The target was a bacterial acyl-CoA thioesterase, and the binder was a nanobody, numbered sequentially along its chain.

Target sequence: MTEHAEFVVEIPFHDIDLMRVVWHGHYYKYFELARTELFRRHHLDIDQMKELGLMFPVIESHCRYVSSLKYGETAVIRARMVEVEYRLKVTYQVFEATTERRVAKGYTIQVAVNAETGEMHMATPPVIRDLFEA

Starting nanobody: QVQLVESGGGLVQAGGSLRLSCAASGFTDPILFTHWYRQAPGKEREWVAAIRVSDGETHYADSVKGRFTISRDNAKNTVYLQMNSLKPEDTAVYYCNVRALLRGGGADSYWGQGTQVTVSA

The predicted pose of the binder on its target:
Amino acid sequence: MTEHAEFVVEIPFHDIDLMRVVWHGHYYKYFELARTELFRRHHLDIDQMKELGLMFPVIESHCRYVSSLKYGETAVIRARMVEVEYRLKVTYQVFEATTERRVAKGYTIQVAVNAETGEMHMATPPVIRDLFEA
Amino acid sequence: QVQLVESGGGLVQAGGSLRLSCAASGFTDPILFTHWYRQAPGKEREWVAAIRVSDGETHYADSVKGRFTISRDNAKNTVYLQMNSLKPEDTAVYYCNVRALLRGGGADSYWGQGTQVTVSA
């Protein structure tokens, strides 16, 4: 069973658009913060990626917006690895930290790439897959 | 070793009052929020109230507004839930939940074992 990781963001004023809510694009930035925490908990940080000669570019991102976040609110971003065999699919839930009001959900898909040649792996290397299946 | 211990539950008649406590110990990371949740038999766990530790700001579910008050004793690192005007619908196991901020910006959530509240007609 893959456990989730959470990251907390206190909504800064500079993330707010003219509609007085978090601009929709910033949610991908929030996703990345939670994904970084998830990867770190599974021992896949930048140093480990360099040692393995791998990069993990995002090839797909999706976000569905349910409600808004405002300045002064705190968001919790929960990330979970749901597919690892051929691609790394991470799902995200965003909720307001105080009331747990649902804000957004989405996913990203990354692929393992040889860092020197740029060549995409057809399947996730076993050494990576094993990090998330333990 | 992080611990959250709920206490103060019991049996009370409708219209009565109880005060629940959540004592936190062993935390080395800052606590951001303390929440109370409840779960009645056969139902999903329901959020009840929250307090933000930094400034003491409180929030309540609509079902308990005006009847329940969440508060914090800074010296004891303990959060309370004062429950007044109790109804049979308030019968549940009440859980304390703490969200702590980890180094690097991640967060972990911790749960107590729960305390039973039973409200008889």

All structures and effects on binding described here were computed, and none has been tested by experiment.

The first variant combined F33M, H35N and S109N, and its predicted binding was greatly diminished relative to the starting design. In the nanobody's CDR1, F33 had rested against target T74, A97 and T98, while H35 hydrogen-bonded to the backbone of A97 and T98. S109, in CDR3, had no steady contact. The variant could not be placed reliably on the target, so its contacts were unknown, though losing two rings beside the same target loop was a plausible cause.

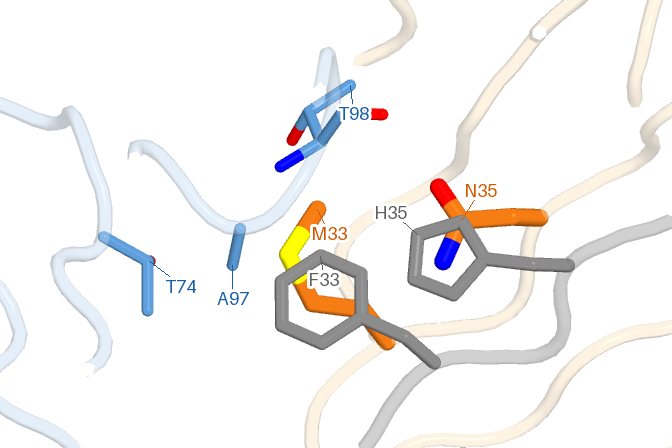
F33M and H35N near target T74, A97 and T98, with old side chains in gray, new ones in orange and target residues in blue. Each close-up shows one of several predicted models, with close polar atoms joined by dashes; only those that persist from model to model count as bonds in the text.

R99S, A107F and D108R yielded a binder predicted to grip the target far less firmly than the running best, still the starting design. These CDR3 positions had supplied salt bridges from R99 to target E6 and E100 and from D108 to target R41, along with backbone hydrogen bonds from A107 to E6 and R41. No dependable pose emerged. Serine could not replace the arginine's charge, and R108 would probably have been repelled by R41.

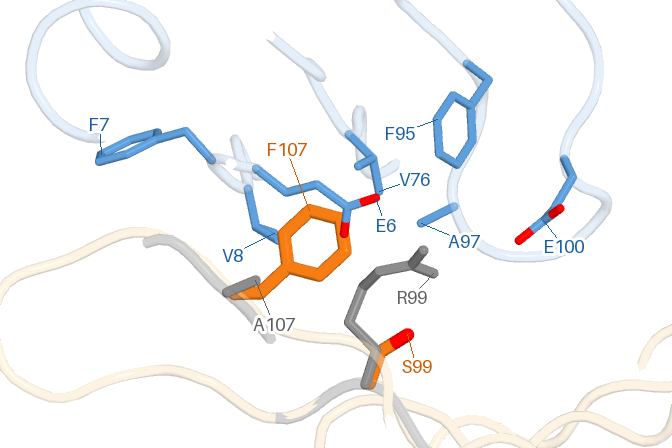
A107F and R99S, with the variant overlaid on the earlier pose, near target E6, V8, V76 and E100.

When L32G, F33H and G106D were introduced, predicted binding was severely weakened. Nanobody L32 had covered target V8, F33 had lain over T74, A97 and T98, and G106 had grazed E6, F7 and E37. The binding mode became uncertain. The mutations may have stripped away nonpolar contact in CDR1 while putting an acid near two target glutamates.

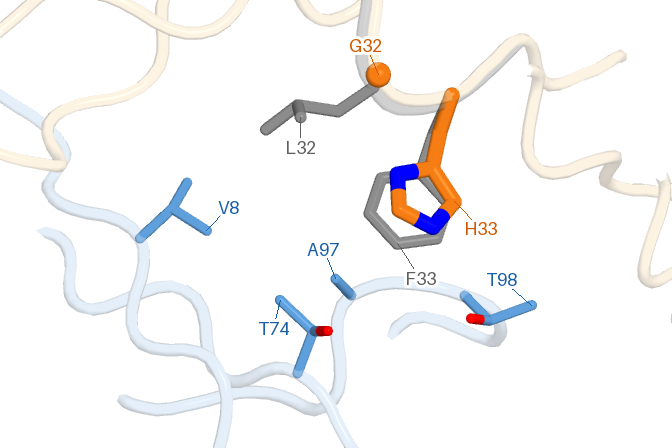
F33H and L32G, with the variant overlaid on the earlier pose, near target V8, T74, A97 and T98.

With F33W, H59W and D108Y, the modeled interaction suffered badly, and no convincing complex formed. F33 and the CDR2 residue H59 had both touched target T98, so two tryptophans might have crowded that loop. Tyrosine at 108 also lacked the charge to pair with target R41.

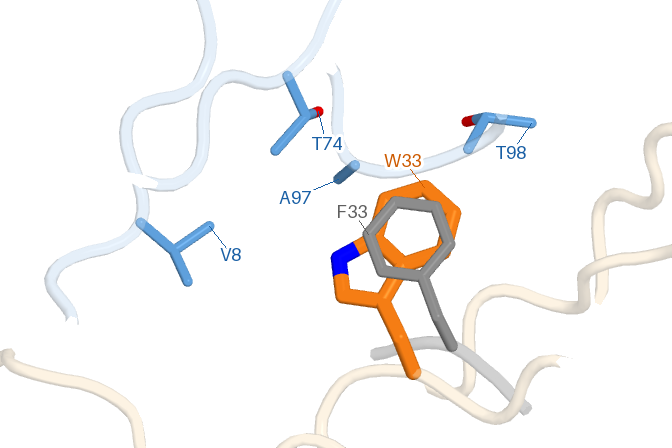
F33W near target V8, T74, A97 and T98.

Our calculations indicated that H35Y, A107S and S109T together favored complex formation, and this variant became the running best. Y35 kept the hydrogen bond to the backbone of target A97, gave up the one to T98, and lay against both residues. S107 preserved the alanine's backbone bonds to E6 and R41, and T109 brushed E6. The broader contact of the tyrosine ring may have helped, although no mutation was tested alone. The gain came despite the loss of the salt bridge between nanobody R99 and target E100.

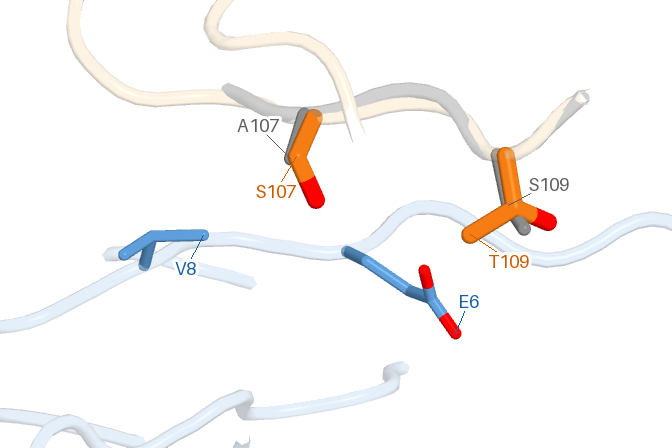
A107S and S109T near target E6 and V8.

By the model's reckoning, the variant carrying F33L, G104D and T109I was a much weaker binder than the running best. L33 still touched target A97 and T98 but no longer reached T74. Where G104 had skimmed F7, D104 formed a salt bridge with target R40 but sat near the like charge of E37. I109, like the threonine, hardly met E6. Elsewhere, nanobody R99, L101 and S107 gained contacts with F95, V8 and E6, respectively. The missing aromatic ring may have outweighed these additions.

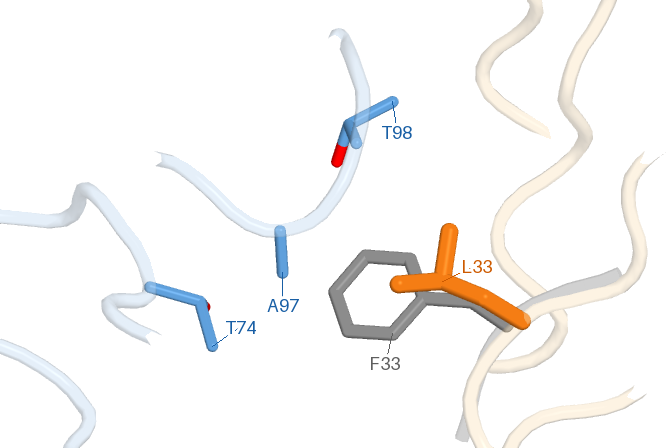
F33L near target T74, A97 and T98.

Here F33S, G105M and T109K were examined, and predicted binding was sharply diminished. No trustworthy pose was found. Serine was probably too small to cover target T74, A97 and T98 as F33 had. G105 had made a backbone-to-backbone hydrogen bond with target V8, and methionine might have hindered that close approach. T109 had offered little contact to lose.

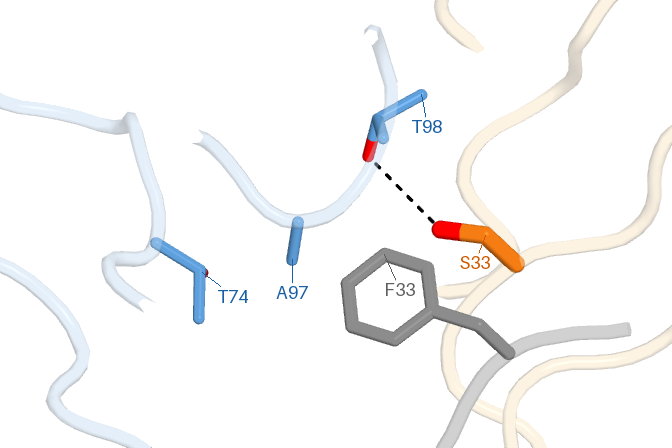
F33S near target T74, A97 and T98.

Y35L, R99S and G106E yielded a binder expected to hold the target far less firmly than the running best, with no well-defined pose. Leucine lacked the hydroxyl with which Y35 could bond to the backbone of target A97. Serine could neither pair with E6 nor reach across V76 as R99 had, and E106 would have brought negative charge toward E6 and E37.

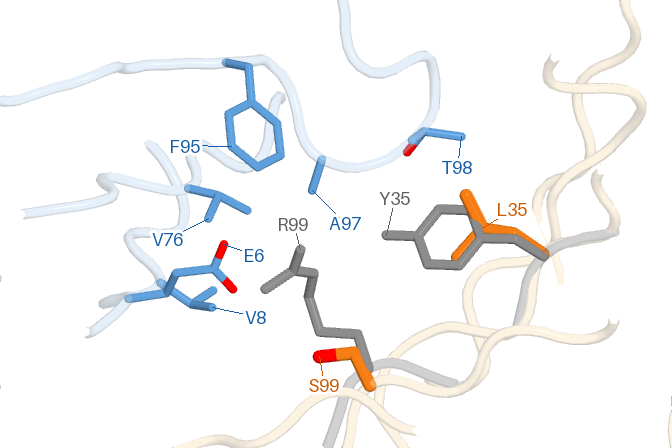
R99S and Y35L, with the variant overlaid on the earlier pose, near target E6, V76, A97 and T98.

When F33M, L102R and G106S were introduced into the running best, modeled binding was greatly weakened. M33 retained target A97 and T98 but lost T74, just as leucine had, and nanobody Y35 slipped off T98. In CDR3, L102 had lightly touched E37 and R41, whereas R102 put a positive charge beside R41. S106 settled against E37, and R99, L101 and S107 again picked up contacts with F95, V8 and E6. Poorer CDR1 packing and charge repulsion were both reasonable explanations.

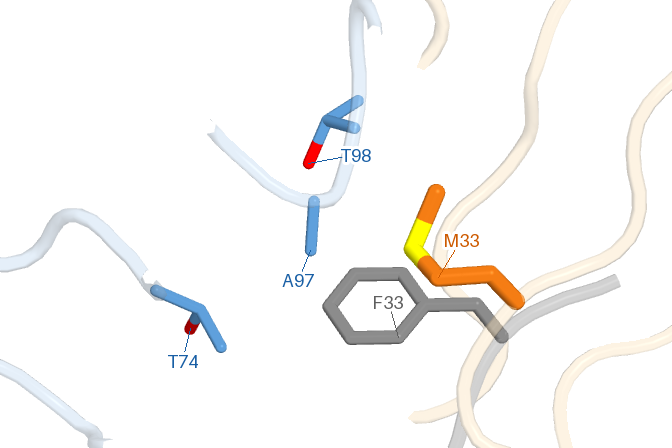
F33M near target T74, A97 and T98.

The predicted interaction between the target and the variant with G105Y, S107G and D108T suffered heavily, and the nanobody's position could not be established. G105 and S107 had bonded to the backbone of target V8 and E6, respectively, much as neighboring strands do. Added bulk at 105 and added flexibility at 107 could have upset this pairing, while threonine removed the charge that had engaged R41.

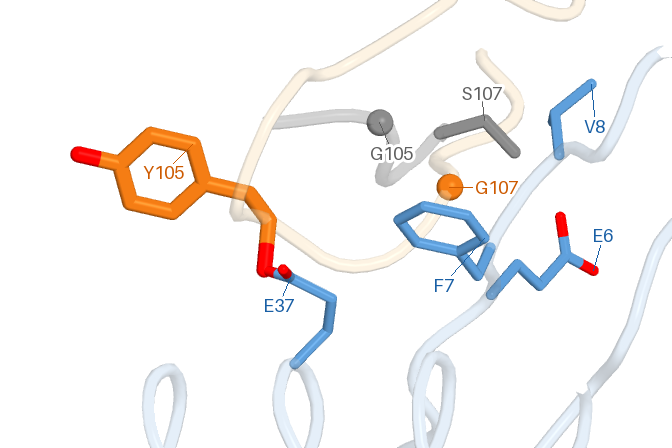
S107G and G105Y near target E6, F7, V8 and E37.

Our calculations indicated that Y35H, R99T and G106A strongly disfavored complex formation, leaving no reliable pose. Histidine at 35 had been compatible with the starting complex, so its return seemed an insufficient explanation. Suspicion fell on the loss of R99's contacts with target E6 and V76, and on the added methyl group at 106, close to E6, F7 and E37.

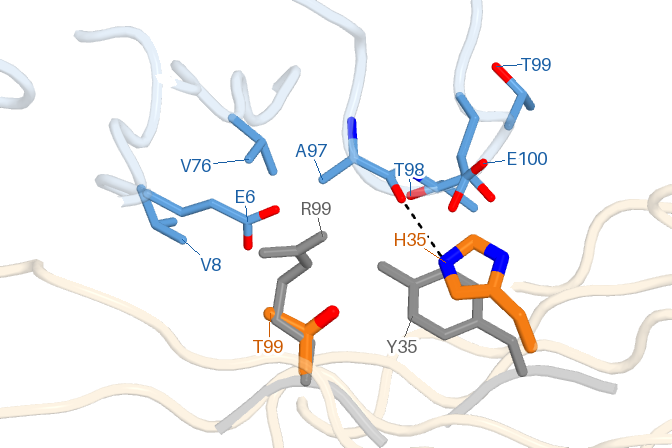
Y35H and R99T near target E6, V76, A97 and T98.

In the model, the variant with Y35K, L102M and G106V was a weaker binder than the running best. K35 hydrogen-bonded to the backbone of target A97 and T98 and formed a salt bridge with E100, but lost the tyrosine's packing on A97. M102 only grazed R41, and V106 pressed against F7 and E37. Nanobody S107 gained contact with V8 but lost its backbone bond to R41. The valine may have shifted CDR3, though the contacts did not clearly account for the decline.

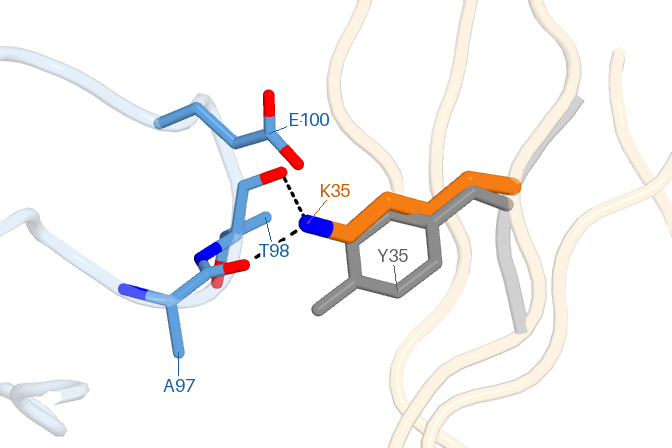
Y35K near target A97, T98 and E100.

Here P30R, D55K and A100T were examined, and predicted binding was enhanced, so all three entered the running best. These positions, in CDR1, CDR2 and CDR3 respectively, had no steady target contact before or after. The changes appeared elsewhere: nanobody R52 gained a salt bridge with target E10 and a hydrogen bond to T74, S107 packed against E6, and H59 left T99. The effect seemed indirect. Removing the nearby D55 might have freed R52, or the extra positive charge might have suited this glutamate-rich surface.

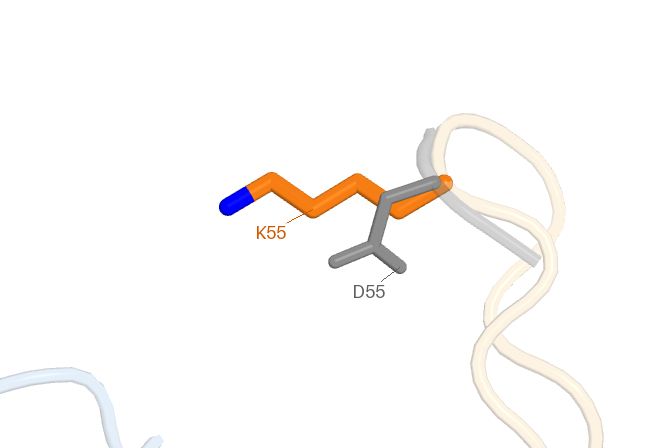
D55K, with no target residue close enough to be drawn.

F33W, S107K and T109Y yielded a binder predicted to grip far less firmly than the running best. As with the earlier tryptophan at 33, no credible pose was obtained, which suggested that the site over target T74, A97 and T98 did not simply reward a larger ring. The longer side chains at 107 and 109 could also have disturbed the backbone pairing with E6.

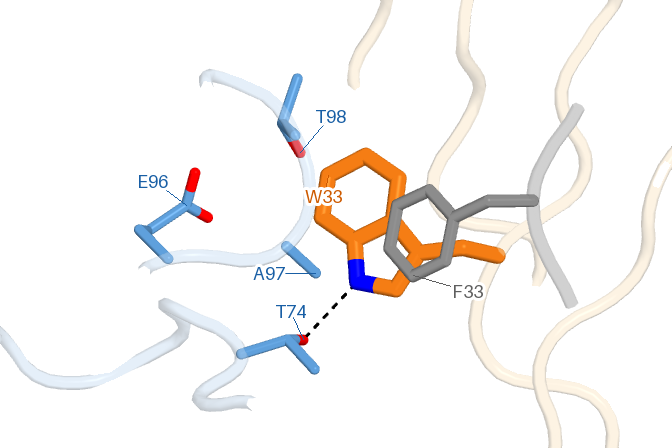
F33W near target T74, E96, A97 and T98.

When R52K, L102E and G104N were introduced, predicted binding improved, and the variant became the running best. K52 kept both of the arginine's bonds, to target E10 and T74. E102 turned a marginal contact into salt bridges with R40 and R41 on the target helix, despite lying near E37. N104 hydrogen-bonded to E37, where glycine had only skimmed F7. Nanobody L101 also gained contact with V8, while framework Y37 lost its packing against E100. The new polar bonds to the helix were the likeliest source of the gain, but their shares could not be separated.

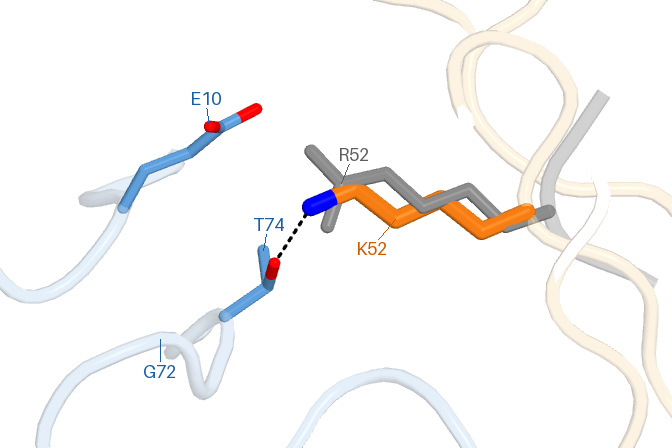
R52K near target E10, G72 and T74.

With A50V, G105N and D108K, the computed interaction suffered. V50, in CDR2, packed against target T98, which alanine had scarcely touched, but nanobody F33 and Y35 lost their contacts with T98 and framework W47 lost its hydrogen bond to that residue's backbone. The valine may have displaced its neighbors. N105 kept the backbone bond to V8 and added contact with F7, and S107 regained a backbone bond to R41. K108 still touched R41, but the salt bridge was gone.

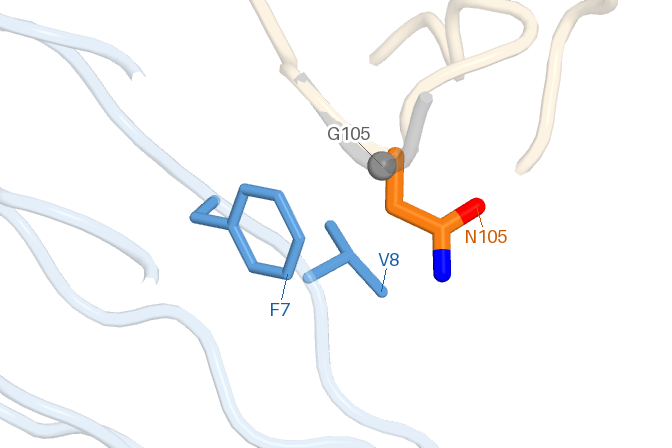
G105N near target F7 and V8.

The best design overall carried H35Y, A107S and S109T, then P30R, D55K and A100T, then R52K, L102E and G104N. It had a confidently modeled interface and was predicted to bind far better than the starting nanobody.

Final nanobody: QVQLVESGGGLVQAGGSLRLSCAASGFTDRILFTYWYRQAPGKEREWVAAIKVSKGETHYADSVKGRFTISRDNAKNTVYLQMNSLKPEDTAVYYCNVRTLERNGGSDTYWGQGTQVTVSA

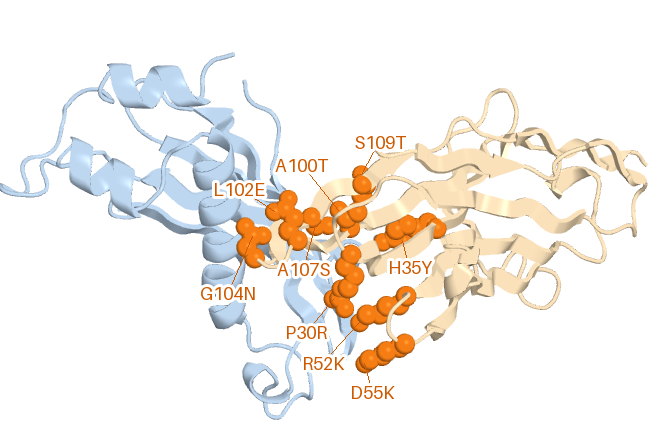
The whole final complex, with the target in pale blue, the binder in pale orange and side chains that differ from the start as orange spheres.

The predictions favored a binder that held three parts of this target, although mutations always came in groups and each position's role remained an inference. Around target T74 and the A97–E100 loop, they favored phenylalanine at nanobody position 33 and tyrosine at 35, supported by Y37, W47 and H59, with alanine retained at 50. Every variant that replaced F33 fared much worse, whether the substitute was smaller, aliphatic or a larger aromatic.

Along the target's E6–E10 strand, the preferred design used leucines at 32 and 101 against V8, arginine at 99 for E6 and V76, and lysine or arginine at 52 for E10 and T74. Its CDR3 backbone paired with the strand through small residues, G105 and S107, with glycine between them. At the target helix, the predictions favored acids at 102 and 108 facing R40 and R41, and a neutral hydrogen-bonding asparagine at 104 for E37. They argued against losing F33, R99 or D108, enlarging G105 or G106, and pointing positive charge at R41.